# Designing a nanobody against Psychrosphaera acylphosphatase

The target is acylphosphatase from Psychrosphaera: MKTYKYIVTGKVQGVWFRKNTKQIATQLGMTGYANNLVTGQVKVMATGTDEQHKELKAFLHVGSENAEVQTVDTEEMPQTSFEDFTTG

The starting nanobody, numbered sequentially along its chain, is: QVQLQESGGGLVQAGGSLRLSCAASAANFDLYVMGWYRQAPGKERAAAAAASDSGVSFAADSVKGRFTISRDNAKNTVYLQMNSLKPEDTAVYYCAAIDVDDPDLKYWGQGTQVTVSS

Predicted structure:
């Protein structure tokens, strides 16, 4: 199990991106959160297996129906336990 | 390199169904999240559905319960079953492949027109 931070840049706020990220992460079996940043980006923190992270990152590049994802910056973080996957 | 070819579009009455197909020429088809995007007249291209070979799938809220994505990895083909079609589903539908090892790389088909008459 590893924890990664994903910073998603683009037209990603106000387009249900966080809700769809929660749905995909939950289907994968991951825990963490997806939060809007004041910069207009979305910060995703997720804990899961290497395979789960590869799939999540690819889905972040798909985005939600009205989102336009420009970049997804990935950084490994100290392993962190979350009880579920939330949005904020 | 990945080449994608869509087929199965056409004219259909509201409430009807269509099944889109996308044939992929790819050495490692299972390295791709396969997706369907659509572009309605005067709008930006938007994701409609996506699927990996691990059984994880996504469908846009506007099409949940009506559209089902599936894939046949033996045939390098992805499908979009579209049921209960509405005039607002009228769009060019594009197949896309997103490399899970390098997701900045996206490959696009040329698109297939779906027109839903009221």
């Amino acid at each position: 199990m590893k924890t990664y931070k994903y910073i998603v840049t683009g037209k990603v706020q106000g387009v249900w991106f966080r809700k769809n990220t929660k749905q995909i992460a939950t289907q994968l079996g991951m825990t963490g959160y997806a939060n809007n940043l004041v910069t207009g980006q979305v910060k995703v923190m997720a804990t899961g297996t290497d395979e789960q992270h590869k799939e999540l990152k690819a889905f972040l590049h798909v985005g939600s129906e009205n989102a336009e994802v420009q970049t997804v910056d990935t950084e490994e973080m100290p392993q962190t336990s979350f009880e579920d996957f939330t949005t904020g | 390199q990945v080449q994608l070819q869509e087929s199965g579009g056409g004219l259909v009455q509201a409430g009807g169904s269509l099944r889109l197909s996308c044939a992929a020429s790819a050495a490692n088809f299972d390295l791709y999240v396969m997706g369907w995007y659509r572009q309605a007249p005067g709008k930006e291209r938007a994701a409609a559905a996506a699927a990996s070979d691990s059984g994880v799938s996504f469908a846009a809220d506007s099409v949940k319960g009506r559209f089902t994505i599936s894939r046949d990895n033996a045939k390098n083909t992805v499908y979009l079953q579209m049921n209960s079609l509405k005039p607002e589903d009228t769009a060019v539908y594009y197949c896309a492949a997103i490399d899970v090892d390098d997701p900045d790389l996206k490959y696009w088909g040329q698109g297939t027109q779906v027109t839903v008459s009221s």

All structures here are modeled, and the effects on binding are computed estimates that no experiment has tested.

## CDR2 and the target's helices

The first variant is S52L. The binder's S52, in CDR2, hydrogen-bonds to target E55. The model suggests that the substitution raises affinity, and this variant becomes the reference, the best design so far. Leucine packs against target L28 and E55, while the backbone of binder D53 picks up a hydrogen bond to E55. The likely benefit is covering nonpolar surface while E55 keeps a polar partner.

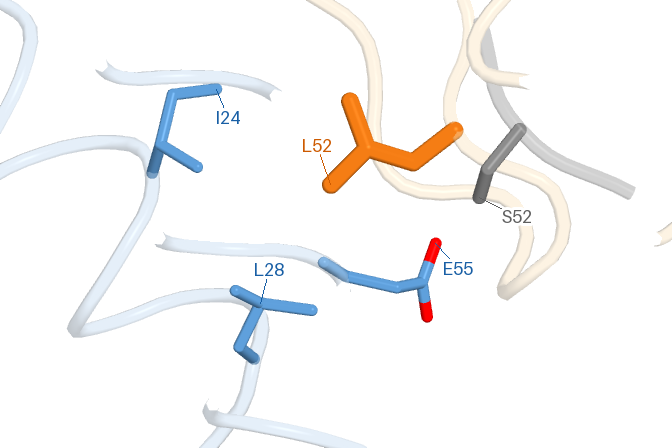
S52L with target I24, L28 and E55, showing the old side chain in gray, the new one in orange and target residues in blue. Only one of the repeated predictions is pictured each time, with dashes for its possible hydrogen bonds; the text follows the consensus of the predictions, so the two can differ.

Next, the binder is altered by F58S, at a CDR2 phenylalanine that rests on target N20, F59 and S64. Its predicted grip loosens greatly. The model cannot place this variant reliably, which suggests that the ring is an anchor a small hydroxyl cannot replace.

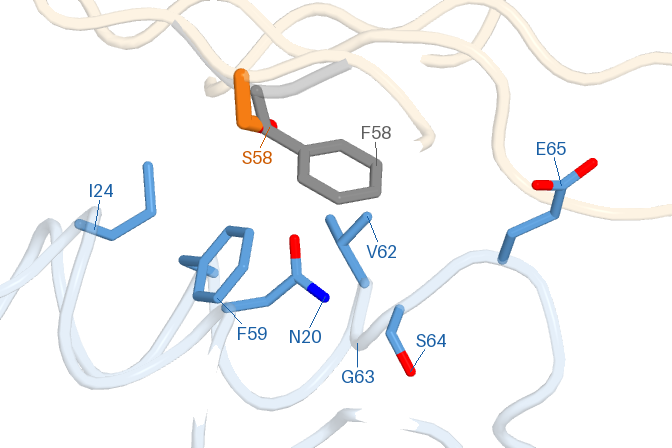
F58S with target N20, I24, F59 and V62 through E65.

D53T, S54Y and S57D come together in CDR2. Binder D53 and S54 hydrogen-bond to target E55, while S57 only grazes target Q23, I24 and Q27. Predicted binding deteriorates. T53 bonds to E55, but Y54 merely packs against it, and binder V56, I98 and V100 lose contacts. Losing serine's hydrogen bonding may matter, though no single substitution can be blamed.

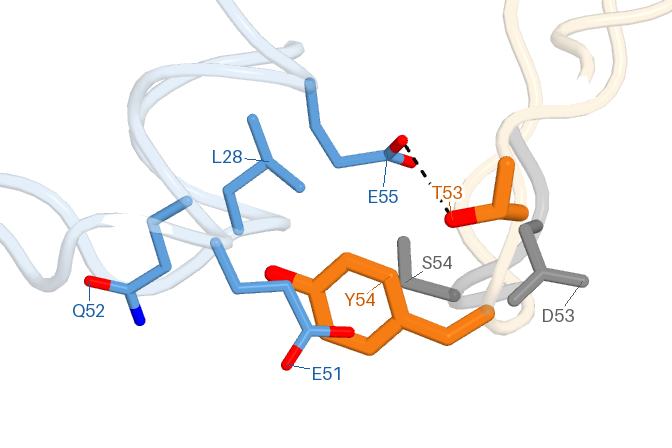
S54Y and D53T with target L28, E51, Q52 and E55.

F58W changes the ring lying against target N20, F59 and S64. The model puts affinity much higher than before, making this the new reference. Tryptophan keeps those contacts, reaches target I24 and V62, and hydrogen-bonds to N20. Its broad indole probably suits this mixed patch by offering both nonpolar surface and an NH donor.

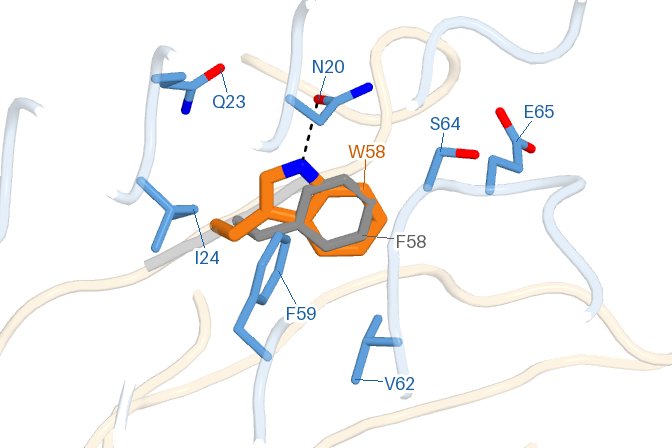
F58W with target N20, Q23, I24, F59, V62, S64 and E65.

## CDR3 and CDR2 around target K54 to H61

In CDR3, the binder is altered by D101Y, replacing an aspartate that forms a salt bridge with target K54. The expected grip stays about as it was, so the reference stands. Tyrosine hydrogen-bonds to K54 and packs against it, apparently a fair exchange for the charge pair.

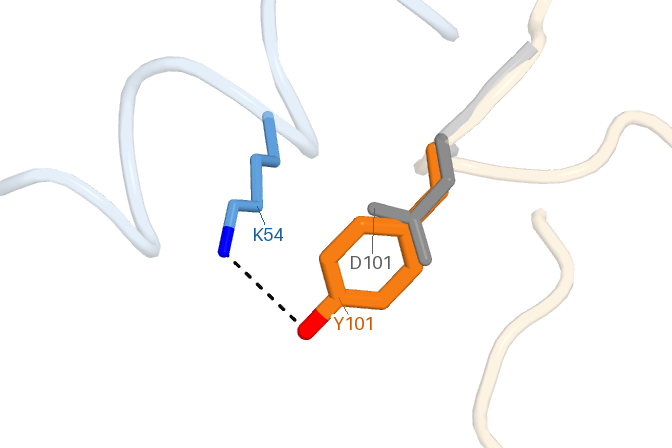
D101Y with target K54.

The next variant combines L52Y, S57G and D104N. Binder L52 packs on target L28 and E55, S57 skims the helix around target I24, and D104 in CDR3 hydrogen-bonds to target H61. Modeled binding deteriorates sharply. No dependable pose emerges, so crowding by tyrosine or extra flexibility from glycine can only be guesses.

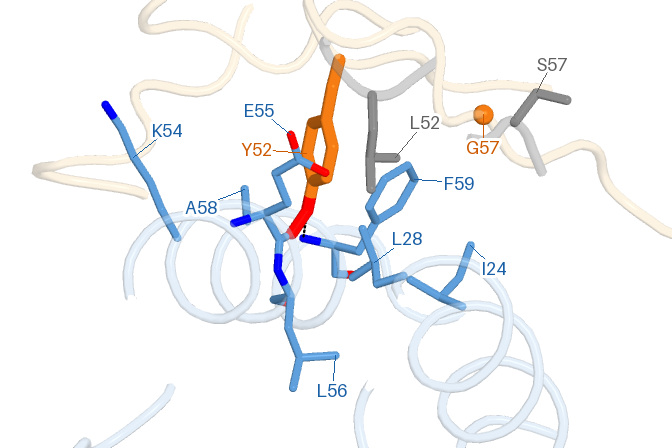
L52Y and S57G with target I24, L28, K54, E55, L56, A58 and F59.

S57L, D101Y and D104E replace the binder's lightly engaged serine, its salt bridge to target K54 and its hydrogen bond to target H61, respectively. The model suggests higher affinity, and all three enter the reference. L57 still makes little contact, Y101 bonds to and packs on K54, and E104 packs on H61. Since D101Y alone is neutral, the gain probably involves the other substitutions, but the contacts do not explain it.

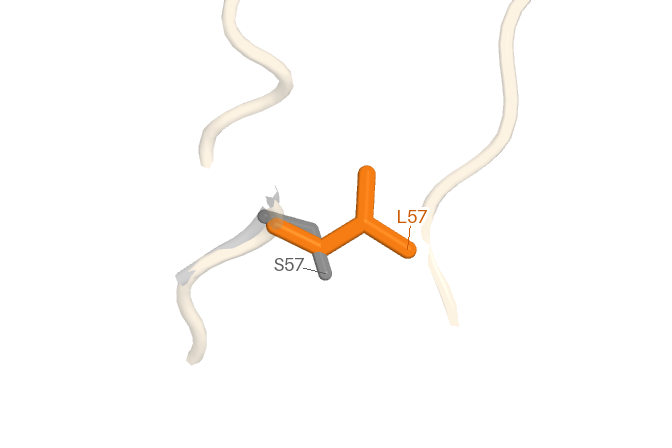
S57L, with no target residue near enough to be drawn.

The binder is next altered by L52I, D53N and W58K. L52 lies on target L28 and E55, the D53 backbone bonds to E55, and W58 covers the patch around target N20 and F59. The predicted grip is far looser, and the model finds no convincing pose. Trading the indole for a flexible, charged chain is a plausible cause, although it is not isolated here.

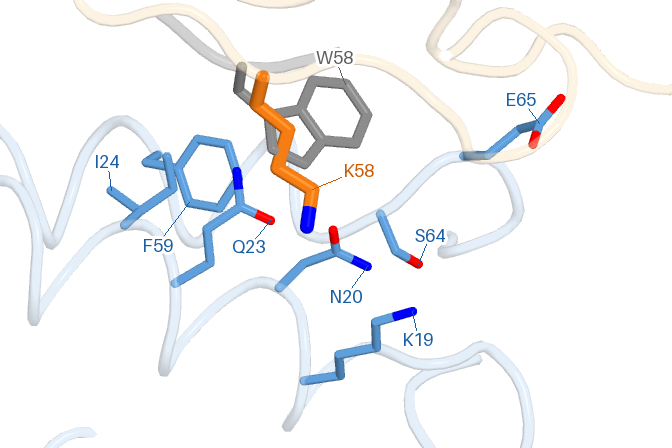
W58K, with the variant laid onto the earlier design's pose, beside target K19, N20, Q23, I24, F59, S64 and E65.

## The loops facing target E55 and A58

V33A shortens a CDR1 valine that packs on target A58. Computed binding deteriorates. Alanine hardly reaches A58, and binder V100 and P103 lose contact with it too. Valine's branches probably fill space beside this small target residue and help CDR3 settle there.

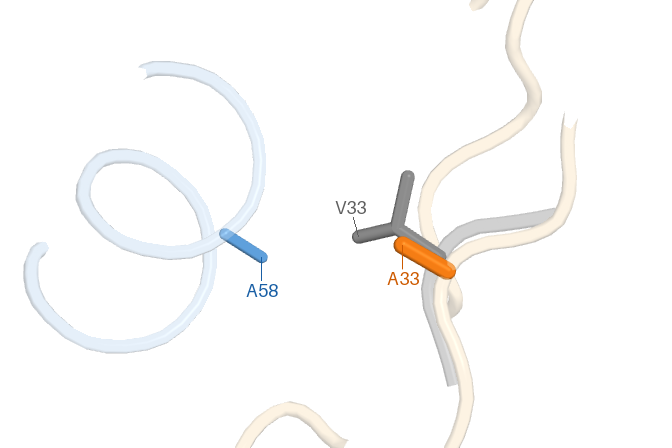
V33A with target A58.

L52I, S54A and E104L are tried together. Binder L52 contacts target L28 and E55, S54 hydrogen-bonds to E55, and E104 rests on target H61. The model leaves affinity lower than the reference's. I52 exchanges L28 for target I24 and F59, A54 has no lasting contact, L104 only brushes the target, and binder D53 loses its bond to E55. Poorer hydrogen bonding around E55 may be responsible, but the three effects cannot be separated.

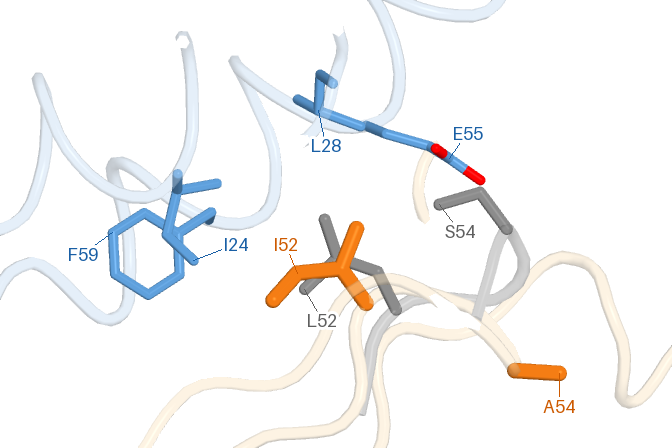
L52I and S54A with target I24, L28, E55 and F59.

The binder is altered by Y101Q, where tyrosine bonds to and packs on target K54. Its modeled grip is essentially unchanged, and Y101 stays. Glutamine scarcely meets K54. With aspartate, tyrosine and glutamine performing alike, this contact seems to contribute little.

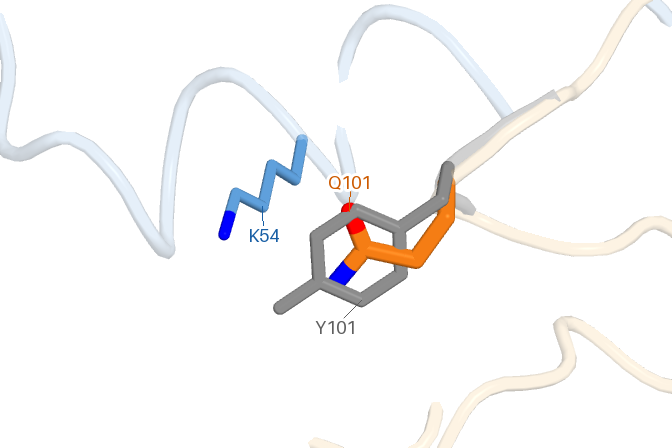
Y101Q with target K54.

L52Y now appears alone, replacing the leucine against target L28 and E55. Predicted binding deteriorates greatly. Tyrosine lies on target K54 and A58 instead, while binder D53 loses its bond to E55, V56 leaves target L28, and I98 leaves A58. The ring seems too large for leucine's place, which could also account for the earlier triple variant containing it.

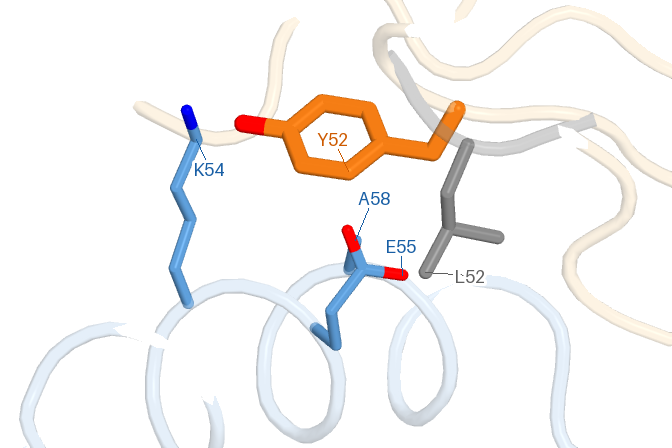
L52Y, with the old binder laid onto the new pose, beside target K54, E55 and A58.

V100R changes a CDR3 valine that packs on target K54 and A58. The model suggests that affinity stays about where it was, so valine is kept. Arginine forms salt bridges with target E51 and E55 but gives up valine's contacts. Charge pairs at a protein surface often gain little, because both partners must shed water.

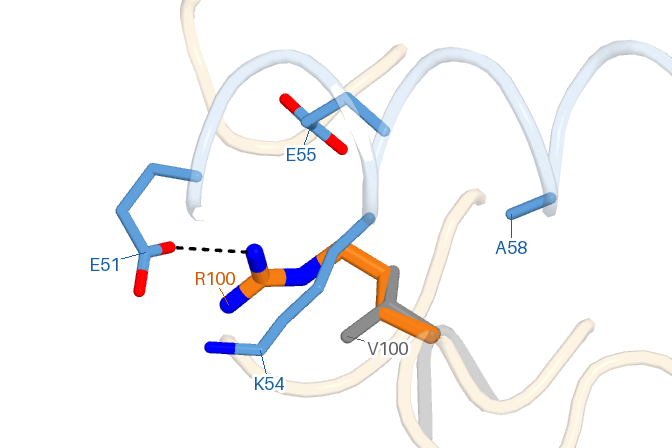
V100R with target E51, K54, E55 and A58.

## Backbone and side chains along the helical face

The binder is altered by D53G, at a residue that bonds to target E55 through its backbone. The predicted grip tightens, and this variant becomes the reference. Glycine keeps the bond, and binder V100 now packs on E55 too. Removing a negative charge near the glutamate may help, as may glycine's freedom to bend the loop.

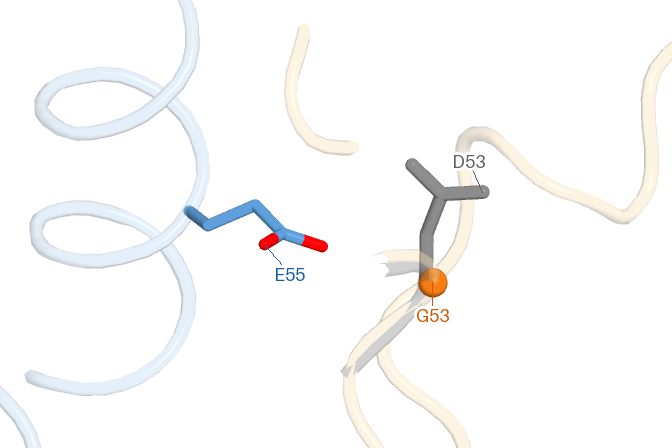
D53G with target E55.

W58N replaces the indole that bonds to target N20 and packs on it and on target I24, F59 and S64. Modeled binding deteriorates severely. Asparagine makes only glancing contact with target N20 and Q23. As with serine, hydrogen-bonding ability appears to be no replacement for a broad ring.

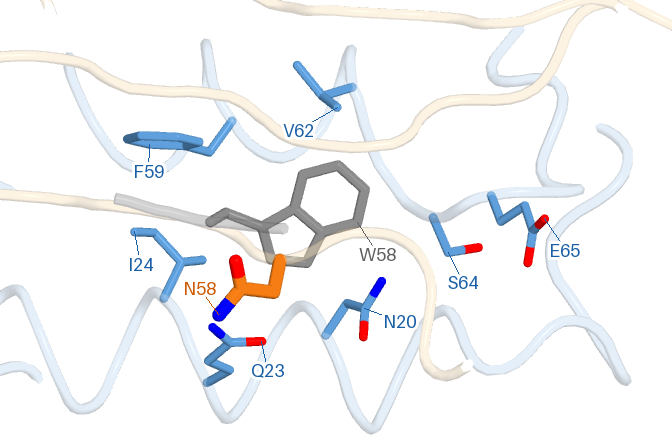
W58N with target N20, Q23, I24, F59, V62, S64 and E65.

L52W again changes the leucine between target L28 and E55. The model leaves affinity far lower than before. Tryptophan bonds to the E55 backbone and packs on E55 and target F59, but binder G53 and S54 lose their backbone bonds to E55, and V33 leaves target A58. Like tyrosine, it probably forces its neighbors out of position.

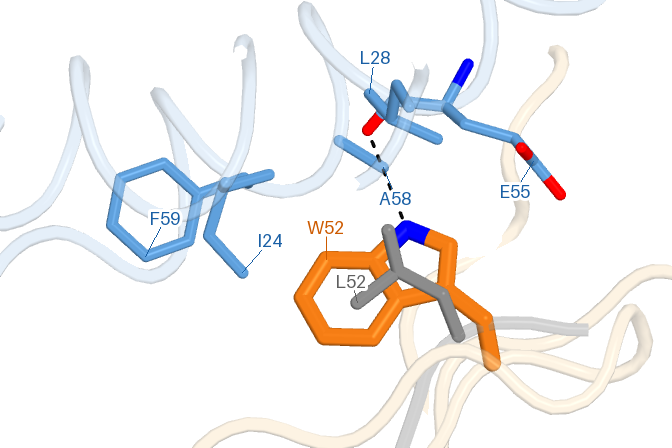
L52W with target I24, L28, E55, A58 and F59.

The binder is altered by V56I, at a CDR2 valine touching target Q27 and L28. The expected grip is much as it was, and the reference stands. Isoleucine meets the same residues, so its extra carbon seems to find nothing more to cover.

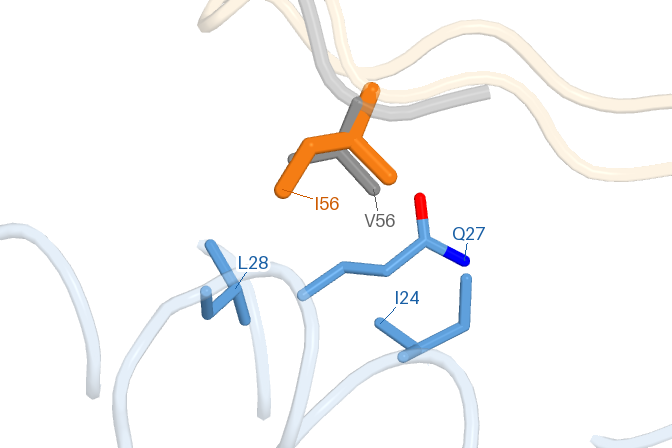
V56I with target I24, Q27 and L28.

G53A, L57G and P103E come together. Binder G53 bonds to target E55 and L57 skims the target, while P103 in CDR3 packs on target K57, A58 and H61 and bonds to H61 through its backbone. Predicted binding deteriorates markedly. A53 keeps its bond and G57 stays peripheral. E103 gains a salt bridge with K57 but loses the A58 contact and the backbone bond, and binder V56 and V100 lose some packing. Removing proline's rigid ring may be costly, though the other substitutions could contribute.

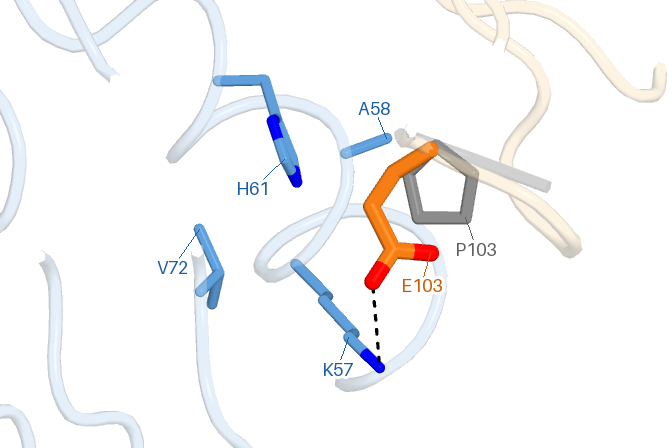
P103E with target K57, A58, H61 and V72.

## What this target wants from a binder

The best design carries S52L, D53G, F58W, S57L, D101Y and D104E. It has a confidently modeled interface and is predicted to bind far better than the starting nanobody.

Its sequence is: QVQLQESGGGLVQAGGSLRLSCAASAANFDLYVMGWYRQAPGKERAAAAAALGSGVLWAADSVKGRFTISRDNAKNTVYLQMNSLKPEDTAVYYCAAIDVYDPELKYWGQGTQVTVSS

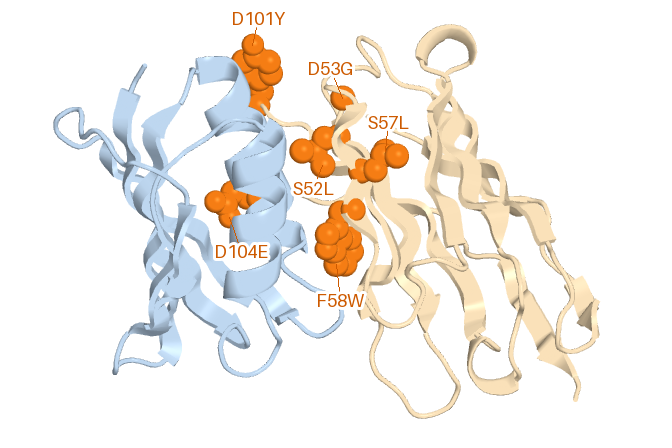
The final complex, with the target in pale blue, the binder in pale orange and side chains that differ from the start as orange spheres.

The predictions favor a large aromatic at binder position 58, best of all tryptophan, against target N20, I24, F59 and S64. At binder position 52 they favor leucine, which covers target L28 while leaving the backbone of binder G53 and the backbone and hydroxyl of S54 free to bond with target E55. Glycine is preferred to aspartate at 53.

Around target A58 and H61, the model favors keeping binder V33 and probably P103, although proline is replaced only in combination. Binder I98 and K106 also contact this area, and framework A46, A47, A60 and S62 meet target E65, but none of these is varied. Binder positions 56, 100 and 101 tolerate the alternatives tried, while L57 and E104 have no individually established benefit.

The predictions argue against small polar residues at binder position 58, aromatic rings at 52 and alanine at 33. They give little reason to chase salt bridges, since no variant that adds one improves on its reference.